Student: How can a nanobody grip a site where exposed aromatic rings lie among acidic loops, next to a helix bearing lysines?

Tutor: It has to cover greasy surfaces while keeping nearby polar groups satisfied. Every structure and binding effect we discuss is a computational prediction, not a measurement.

Student: The target is the UPF0102 protein DHU65_04185 from Bacillota: MNGKEADVQKKITGRAGEKAVADYIKSRKMNVLEKNYVTPFGEIDIIAEDDDYIVFIEVKTRSGDRYGAPSEAVDKTKRKHIVDSAKYYLKVTNSTESFTRFDVAEVFSDNGSYAVNYIEDAFYL

The starting nanobody, numbered sequentially rather than by an antibody scheme, is: EVQLVESGGGLVQTGDSLRLSCAASGSDLEPAASAWFRQAPGKQRELVARVYKDGSTDYADFAKVRFTISRDTAKQTVYLQMSSLRPEDTAVYYCAVVIDFANYWGQGTQVTVSS

Here is the predicted structure of the unmutated complex.
Amino acid sequence: MNGKEADVQKKITGRAGEKAVADYIKSRKMNVLEKNYVTPFGEIDIIAEDDDYIVFIEVKTRSGDRYGAPSEAVDKTKRKHIVDSAKYYLKVTNSTESFTRFDVAEVFSDNGSYAVNYIEDAFYL
Amino acid sequence: EVQLVESGGGLVQTGDSLRLSCAASGSDLEPAASAWFRQAPGKQRELVARVYKDGSTDYADFAKVRFTISRDTAKQTVYLQMSSLRPEDTAVYYCAVVIDFANYWGQGTQVTVSS
């Protein structure tokens, strides 16, 4: 796949990946509150809630032609940006008393379909 | 550094009562919320009850009639009074608090309810 085709595939996969995760979230009886929430500190891919938590979700999508991509924890710098963005969201929405959770959703493209590997409590404040 | 220690769990029979305690130490800040969660084997951790700084409370549907959350601010302790216990209440019970946006969790106390 040349660089131009890879760039297009990555963009398509990214958007489809986030939709796949949003569908997964709804199937788990959680409510999606925000998608692609932008703050001065960064962006949160998905914010959701259930009866117990406000859940901040980082979506990691995989290109369909990349095998063995590192199984990566969210790096320390990215975690800080997500955490700071989550605090911003909680303050702006007056939700500072809410229990929170930070999850990671890994999305794989598999023969034209998408699979979600969902990791609860991947990191914390 | 905030530390939470749960106590009061154990093995009991259907219909029994238990009082769980959660002692907090290591922070000058009052929690914005304090709660009990539980996790049964093979299930997700779920809220049982919580109490907010203003004294208002929330309960899960299964707990609303049978369980009561309370706190003693002077002792920095949160309680869960459980009555009419059933086998399905068997779980590890976790105390949790929200302080300055951060969640703090205890190590959990096992409650086992036999038939």
């Amino acid at each position: 796949m040349n660089g131009k085709e890879a760039d297009v595939q990555k963009k398509i996969t990214g958007r489809a990946g986030e939709k796949a995760v949003a569908d997964y979230i709804k199937s788990r009886k959680m409510n999606v509150l925000e998608k692609n929430y932008v703050t001065p500190f960064g962006e949160i891919d998905i914010i959701a809630e259930d009866d117990d938590y406000i859940v901040f979700i980082e979506v990691k999508t995989r290109s369909g032609d990349r095998y063995g991509a590192p199984s990566e924890a969210v790096d320390k710098t990215k975690r800080k940006h997500i955490v700071d963005s989550a605090k911003y969201y909680l303050k702006v929405t007056n939700s500072t008393e809410s229990f929170t959770r930070f999850d990671v959703a890994e999305v794989f493209s598999d023969n034209g379909s998408y699979a979600v590997n969902y990791i609860e409590d991947a990191f914390y404040l | 550094e905030v530390q939470l220690v749960e106590s009061g769990g154990g093995l009991v029979q259907t219909g029994d009562s238990l009082r769980l305690s959660c002692a907090a130490s290591g922070s000058d800040l009052e929690p914005a919320a304090s709660a009990w969660f539980r996790q049964a084997p093979g299930k997700q951790r779920e809220l049982v009850a919580r109490v907010y700084k203003d004294g208002s409370t929330d309960y899960a549907d299964f707990a609303k009639v049978r369980f009561t959350i309370s706190r003693d601010t002077a002792k920095q302790t949160v309680y869960l009074q459980m009555s009419s216990l059933r086998p399905e209440d068997t779980a590890v019970y976790y105390c949790a608090v929200v302080i300055d946006f951060a969640n703090y969790w205890g190590q959990g106390t096992q409650v086992t309810v036999s038939s």

We compare each candidate with the incumbent, the best design so far. Does Y52N, in CDR2, improve, impair or maintain binding?

Tutor: It likely improves it greatly, and becomes the incumbent. Like the tyrosine, Asn52 rests against target Glu97, but binder Arg50 now hydrogen-bonds to that glutamate's backbone. The smaller side chain may give the arginine room.

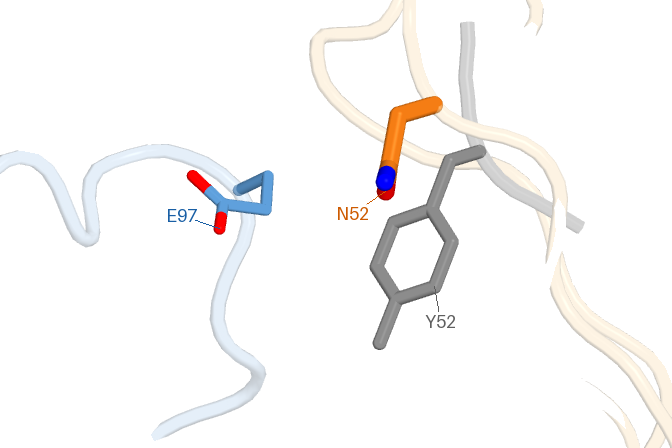
Y52N beside Glu97, with the old side chain gray, the new one orange and target residues blue. Throughout, dashed lines are the polar contacts of just the one model drawn; the description keeps to bonds found in a majority of the models.

Student: Is the candidate with R50H in CDR2 and V97T in CDR3 a stronger or weaker binder?

Tutor: Much weaker, by prediction. His50 loses the bond to target Glu97, perhaps for lack of reach, while binder position 97 only grazes target Phe99 either way. Neither substitution is isolated.

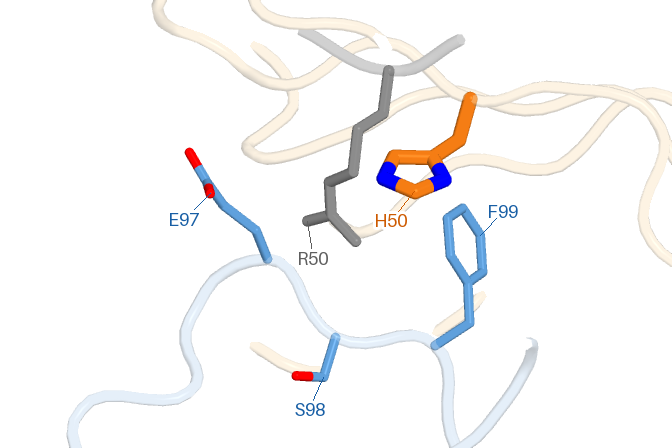
R50H near target Glu97, Ser98 and Phe99.

Student: Would you expect R50N, V98L and N103F to help engagement?

Tutor: No, they should hinder it severely. In the incumbent, Arg50 bonds to target Glu97, CDR3's Val98 and Asn103 lie against target Phe99, and Asn103 bonds to the target's Thr100 backbone. The candidate has no reliable pose, so the cause stays open.

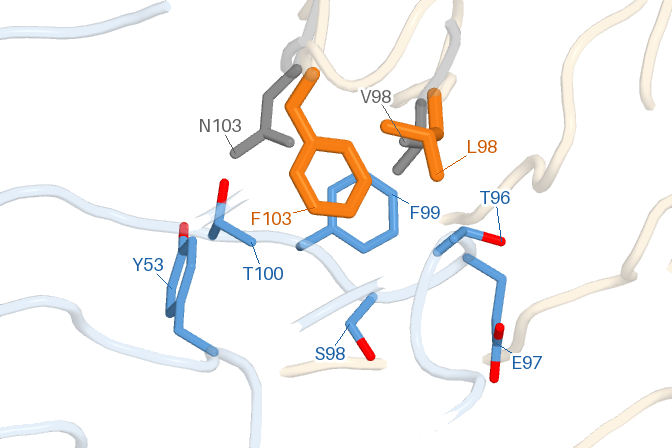
N103F and V98L laid onto the earlier pose, near target Glu97, Phe99 and Thr100.

Student: With R50N, V98Y and F101E, would you call it stronger or weaker?

Tutor: Far weaker in the model, again without a trustworthy pose. CDR3's Phe101 normally leans on target Lys87, Leu90, Lys91 and Thr96. Glutamate may suit that patch poorly, but the other substitutions could be responsible.

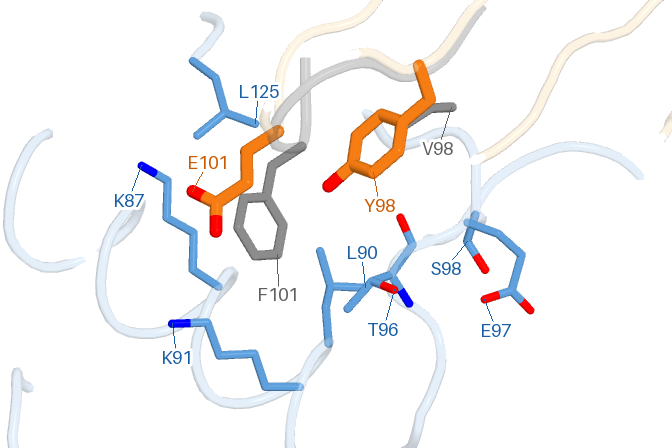
F101E and V98Y laid onto the earlier pose, near target Leu90, Lys91 and Glu97.

Student: Would F101Y with N103T bind any differently?

Tutor: Yes, more strongly by prediction, and both are carried forward. Tyr101 keeps target Leu90, Lys91 and Thr96, trading Lys87 for Ser95. Thr103 leaves target Phe99, but keeps the backbone bond to Thr100 and adds a second bond to that residue. Both new hydroxyls plausibly suit this polar rim, so they share the credit.

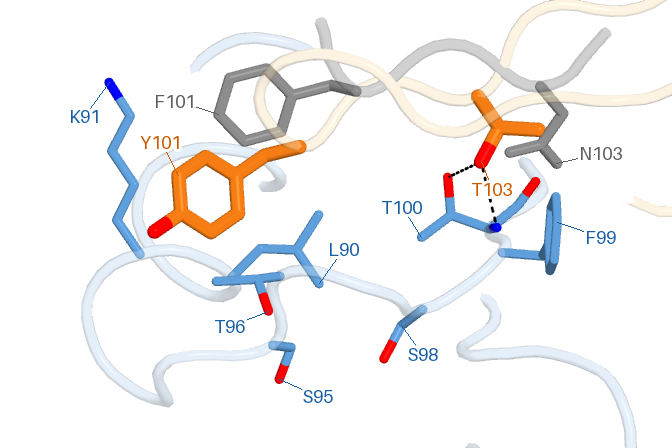
F101Y and N103T near target Leu90, Lys91, Ser95 and Thr100.

Student: What is your estimate for S34T, in CDR1?

Tutor: It likely maintains binding, so the incumbent stays. Serine and threonine both only brush target Phe99, and the extra methyl seems to add little.

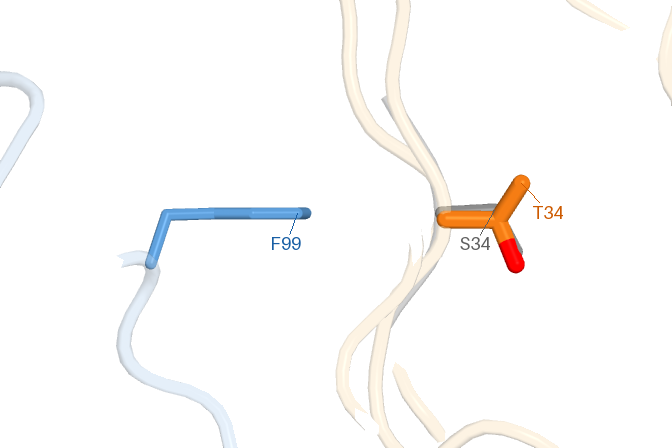
S34T near target Phe99.

Student: Which describes N52F better, stronger or weaker?

Tutor: Weaker, as modelled. Phe52 presses on target Glu97 more than the asparagine does, yet binder Ala33 loses its contact there and Arg50 its backbone bond. As with the original tyrosine, a ring seems to crowd out more useful interactions.

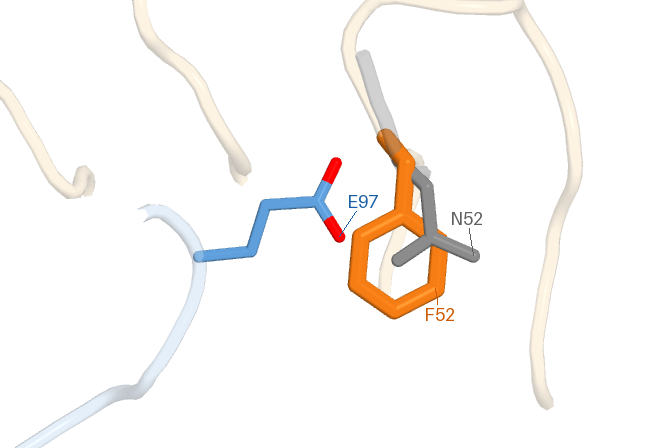
N52F beside target Glu97.

Student: Should A96F, in CDR3, help engagement?

Tutor: No, it should hinder it badly, and no dependable pose emerges. Ala96 already sits against target Phe99, so there is probably no space for another ring.

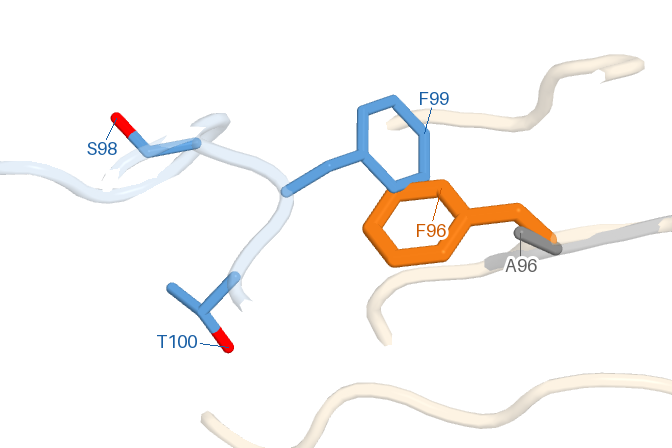
A96F laid onto the earlier pose, near target Ser98, Phe99 and Thr100.

Student: Would you call Y101R stronger or weaker?

Tutor: Predicted to be much weaker. Arg101 still reaches target Leu90, Lys91 and Thr96, but loses Ser95. It presumably packs less well than a ring, and brings positive charge beside a lysine.

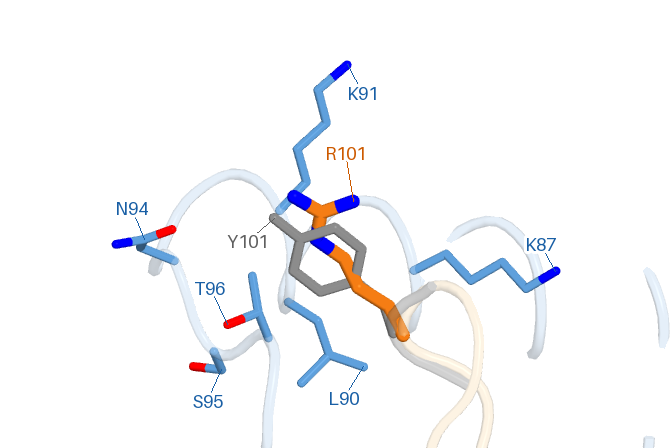
Y101R near target Lys87, Leu90, Lys91 and Thr96.

Student: Would A35L in CDR1 with K53R in CDR2 change binding?

Tutor: Yes, a large weakening is predicted, with no convincing pose. Ala35 lies against target Phe99, whereas Lys53 hardly meets target Glu97. Crowding by leucine is my guess, though it is not isolated.

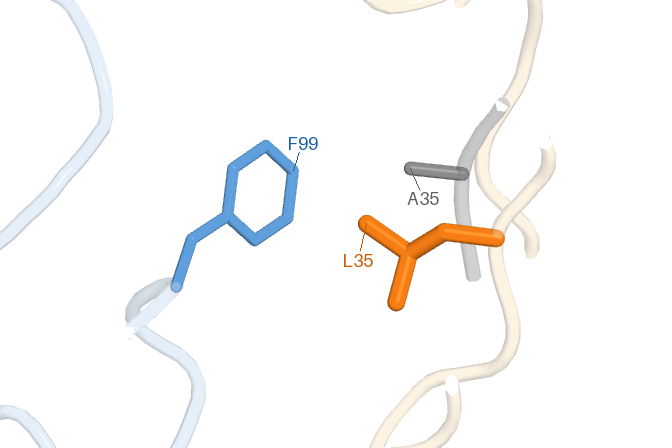
A35L near target Phe99.

Student: How do you rate A32L, in CDR1, with Y101F?

Tutor: The pair likely impairs binding greatly. Binder position 32 shifts from target Glu97 to Thr96, and Phe101 gives up Ser95. Either the added bulk or the missing hydroxyl could be the cost.

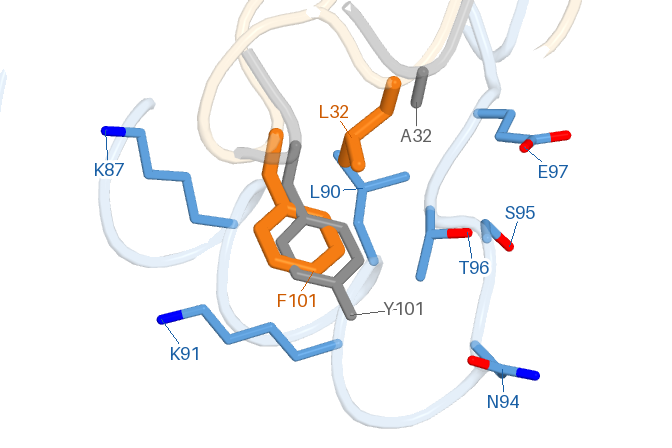
Y101F and A32L near target Leu90, Ser95, Thr96 and Glu97.

Student: Stronger or weaker with L29E and S34T in CDR1, plus D54S in CDR2?

Tutor: Stronger, by prediction, and all three enter the incumbent. Binder positions 29 and 54 make no lasting contact before or after, and Thr34 still only skims target Phe99. Framework Arg45 gains a backbone hydrogen bond with target Tyr53 and a salt bridge with Asp121. The effect looks indirect, and the contacts do not show how it arises.

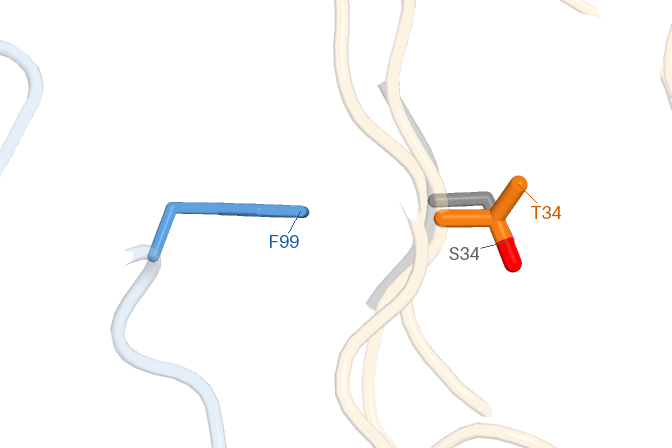
S34T near target Phe99.

Student: Would you expect D100E, in CDR3, to help?

Tutor: No, predicted engagement seems unaffected, and Asp100 stays. It scarcely reaches target Lys87, and the longer glutamate finds no steady partner.

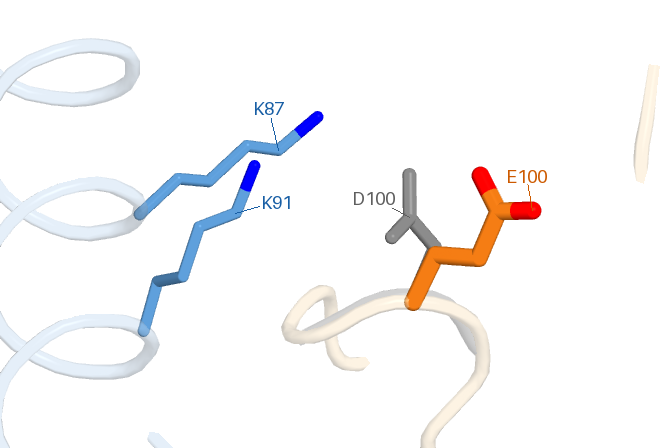
D100E near target Lys87 and Lys91.

Student: If T34Y, R50Y and N52L were made, what would you call the result?

Tutor: Much weaker, as computed. Tyr34 still only grazes target Phe99, and Leu52 stays on Glu97. Tyr50 loses the arginine's bond to Glu97 and most of its contact with Phe99. That loss is a plausible cause, though not separable from the rest.

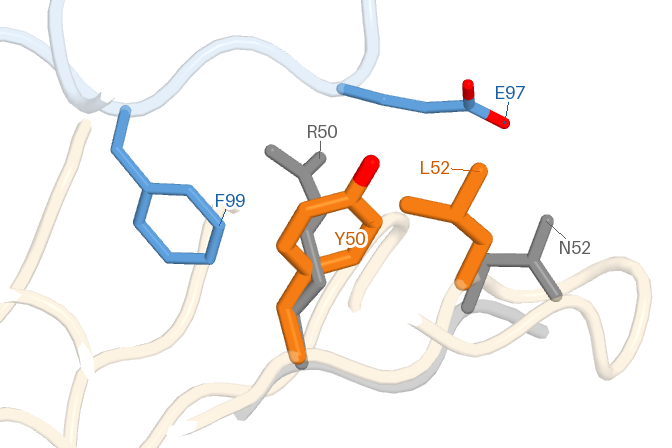
R50Y and N52L near target Glu97 and Phe99.

Student: Would N52Y, Y101F and T103D make a difference?

Tutor: Yes, this candidate should bind far more weakly. Yet Tyr52 still meets target Glu97, Phe101 keeps its neighbors and adds Asn94, and Asp103 keeps both bonds to Thr100. Framework Trp105 loses target Tyr124, but the contacts explain little. The candidate does reverse the earlier favorable N52 and Y101 choices.

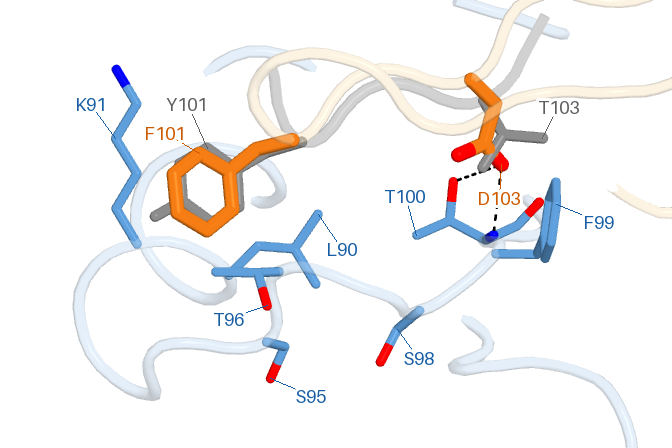
Y101F and T103D near target Leu90, Lys91, Phe99 and Thr100.

Student: Does Y101A improve, impair or maintain binding?

Tutor: It likely impairs it sharply. Alanine retains target Leu90 and Thr96 but loses Lys91 and Ser95, and binder Arg45 loses its backbone bond with target Tyr53. A methyl seems too small to cover this patch.

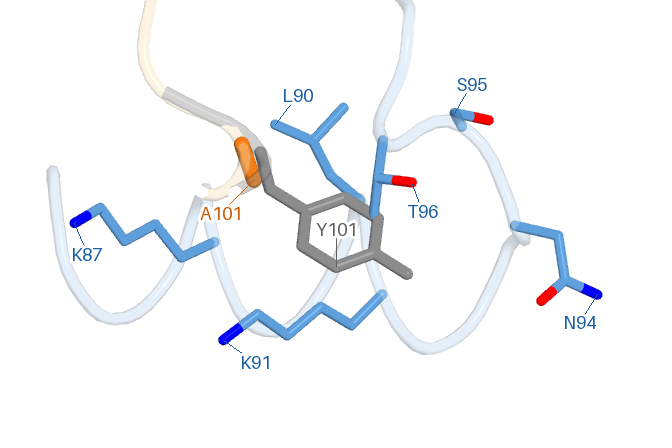
Y101A near target Leu90, Lys91, Ser95 and Thr96.

Student: Which describes A32L and A33S in CDR1 with Y101L, stronger or weaker?

Tutor: Far weaker, by prediction. Leu32 again moves to target Thr96, Ser33 gains a bond to Glu97's backbone, and Leu101 trades Ser95 for Lys87. Binder Arg45 loses bonds to target Tyr53 and Tyr124, suggesting a wider shift that no single substitution can be blamed for.

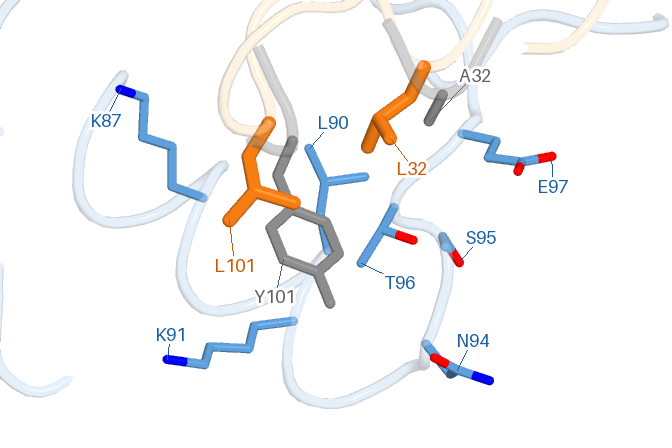
Y101L and A32L near target Lys87, Leu90, Thr96 and Glu97.

Student: Would you expect Y101D to help?

Tutor: No, it should hinder engagement greatly. Of the tyrosine's partners, aspartate keeps only target Leu90, and it forms no salt bridge with the lysines. Covering this surface appears to matter more than matching its charge.

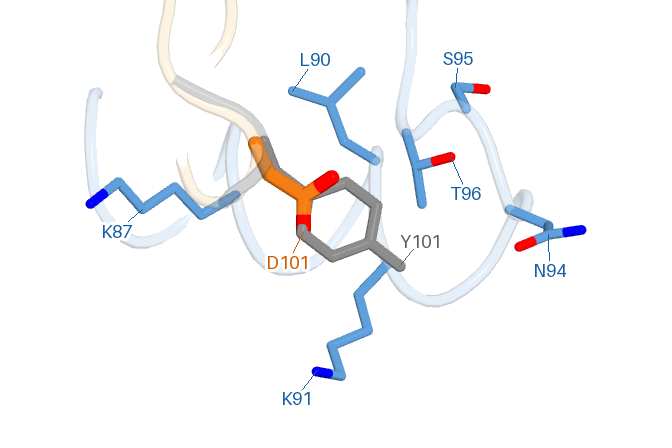
Y101D near target Lys87, Leu90 and Lys91.

Student: Which design is best overall?

Tutor: The one carrying L29E, S34T, Y52N, D54S, F101Y and N103T, predicted to bind far better than the start, with a confidently modelled interface: EVQLVESGGGLVQTGDSLRLSCAASGSDEEPAATAWFRQAPGKQRELVARVNKSGSTDYADFAKVRFTISRDTAKQTVYLQMSSLRPEDTAVYYCAVVIDYATYWGQGTQVTVSS

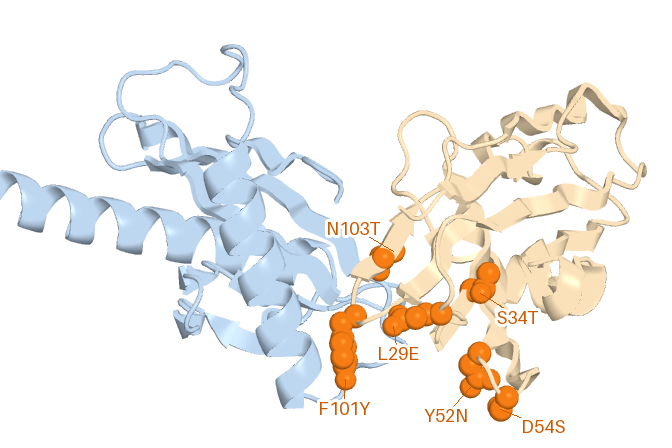
The final complex, target pale blue and binder pale orange, with side chains that differ from the start as orange spheres.

Student: So what does this target want?

Tutor: The predictions favor a snug pocket around target Phe99, lined by the binder's small Ala33, Ala35 and Ala96 together with Val98 and Phe37. At target Glu97, they favor Arg50 reaching the backbone, with a compact, polar Asn52 alongside. They favor Tyr101 across target Leu90, Lys91, Ser95 and Thr96, and Thr103 hydrogen-bonding to target Thr100. The framework completes the modelled interface, with Arg45, Leu47 and Trp105 engaging target Asp52, Tyr53, Asp121 and Tyr124.

They disfavor rings at binder positions 52 and 96, and small or charged residues at 101. Replacing Arg50 or enlarging Ala32 or Ala35 also looks risky, although that evidence comes only from combined substitutions.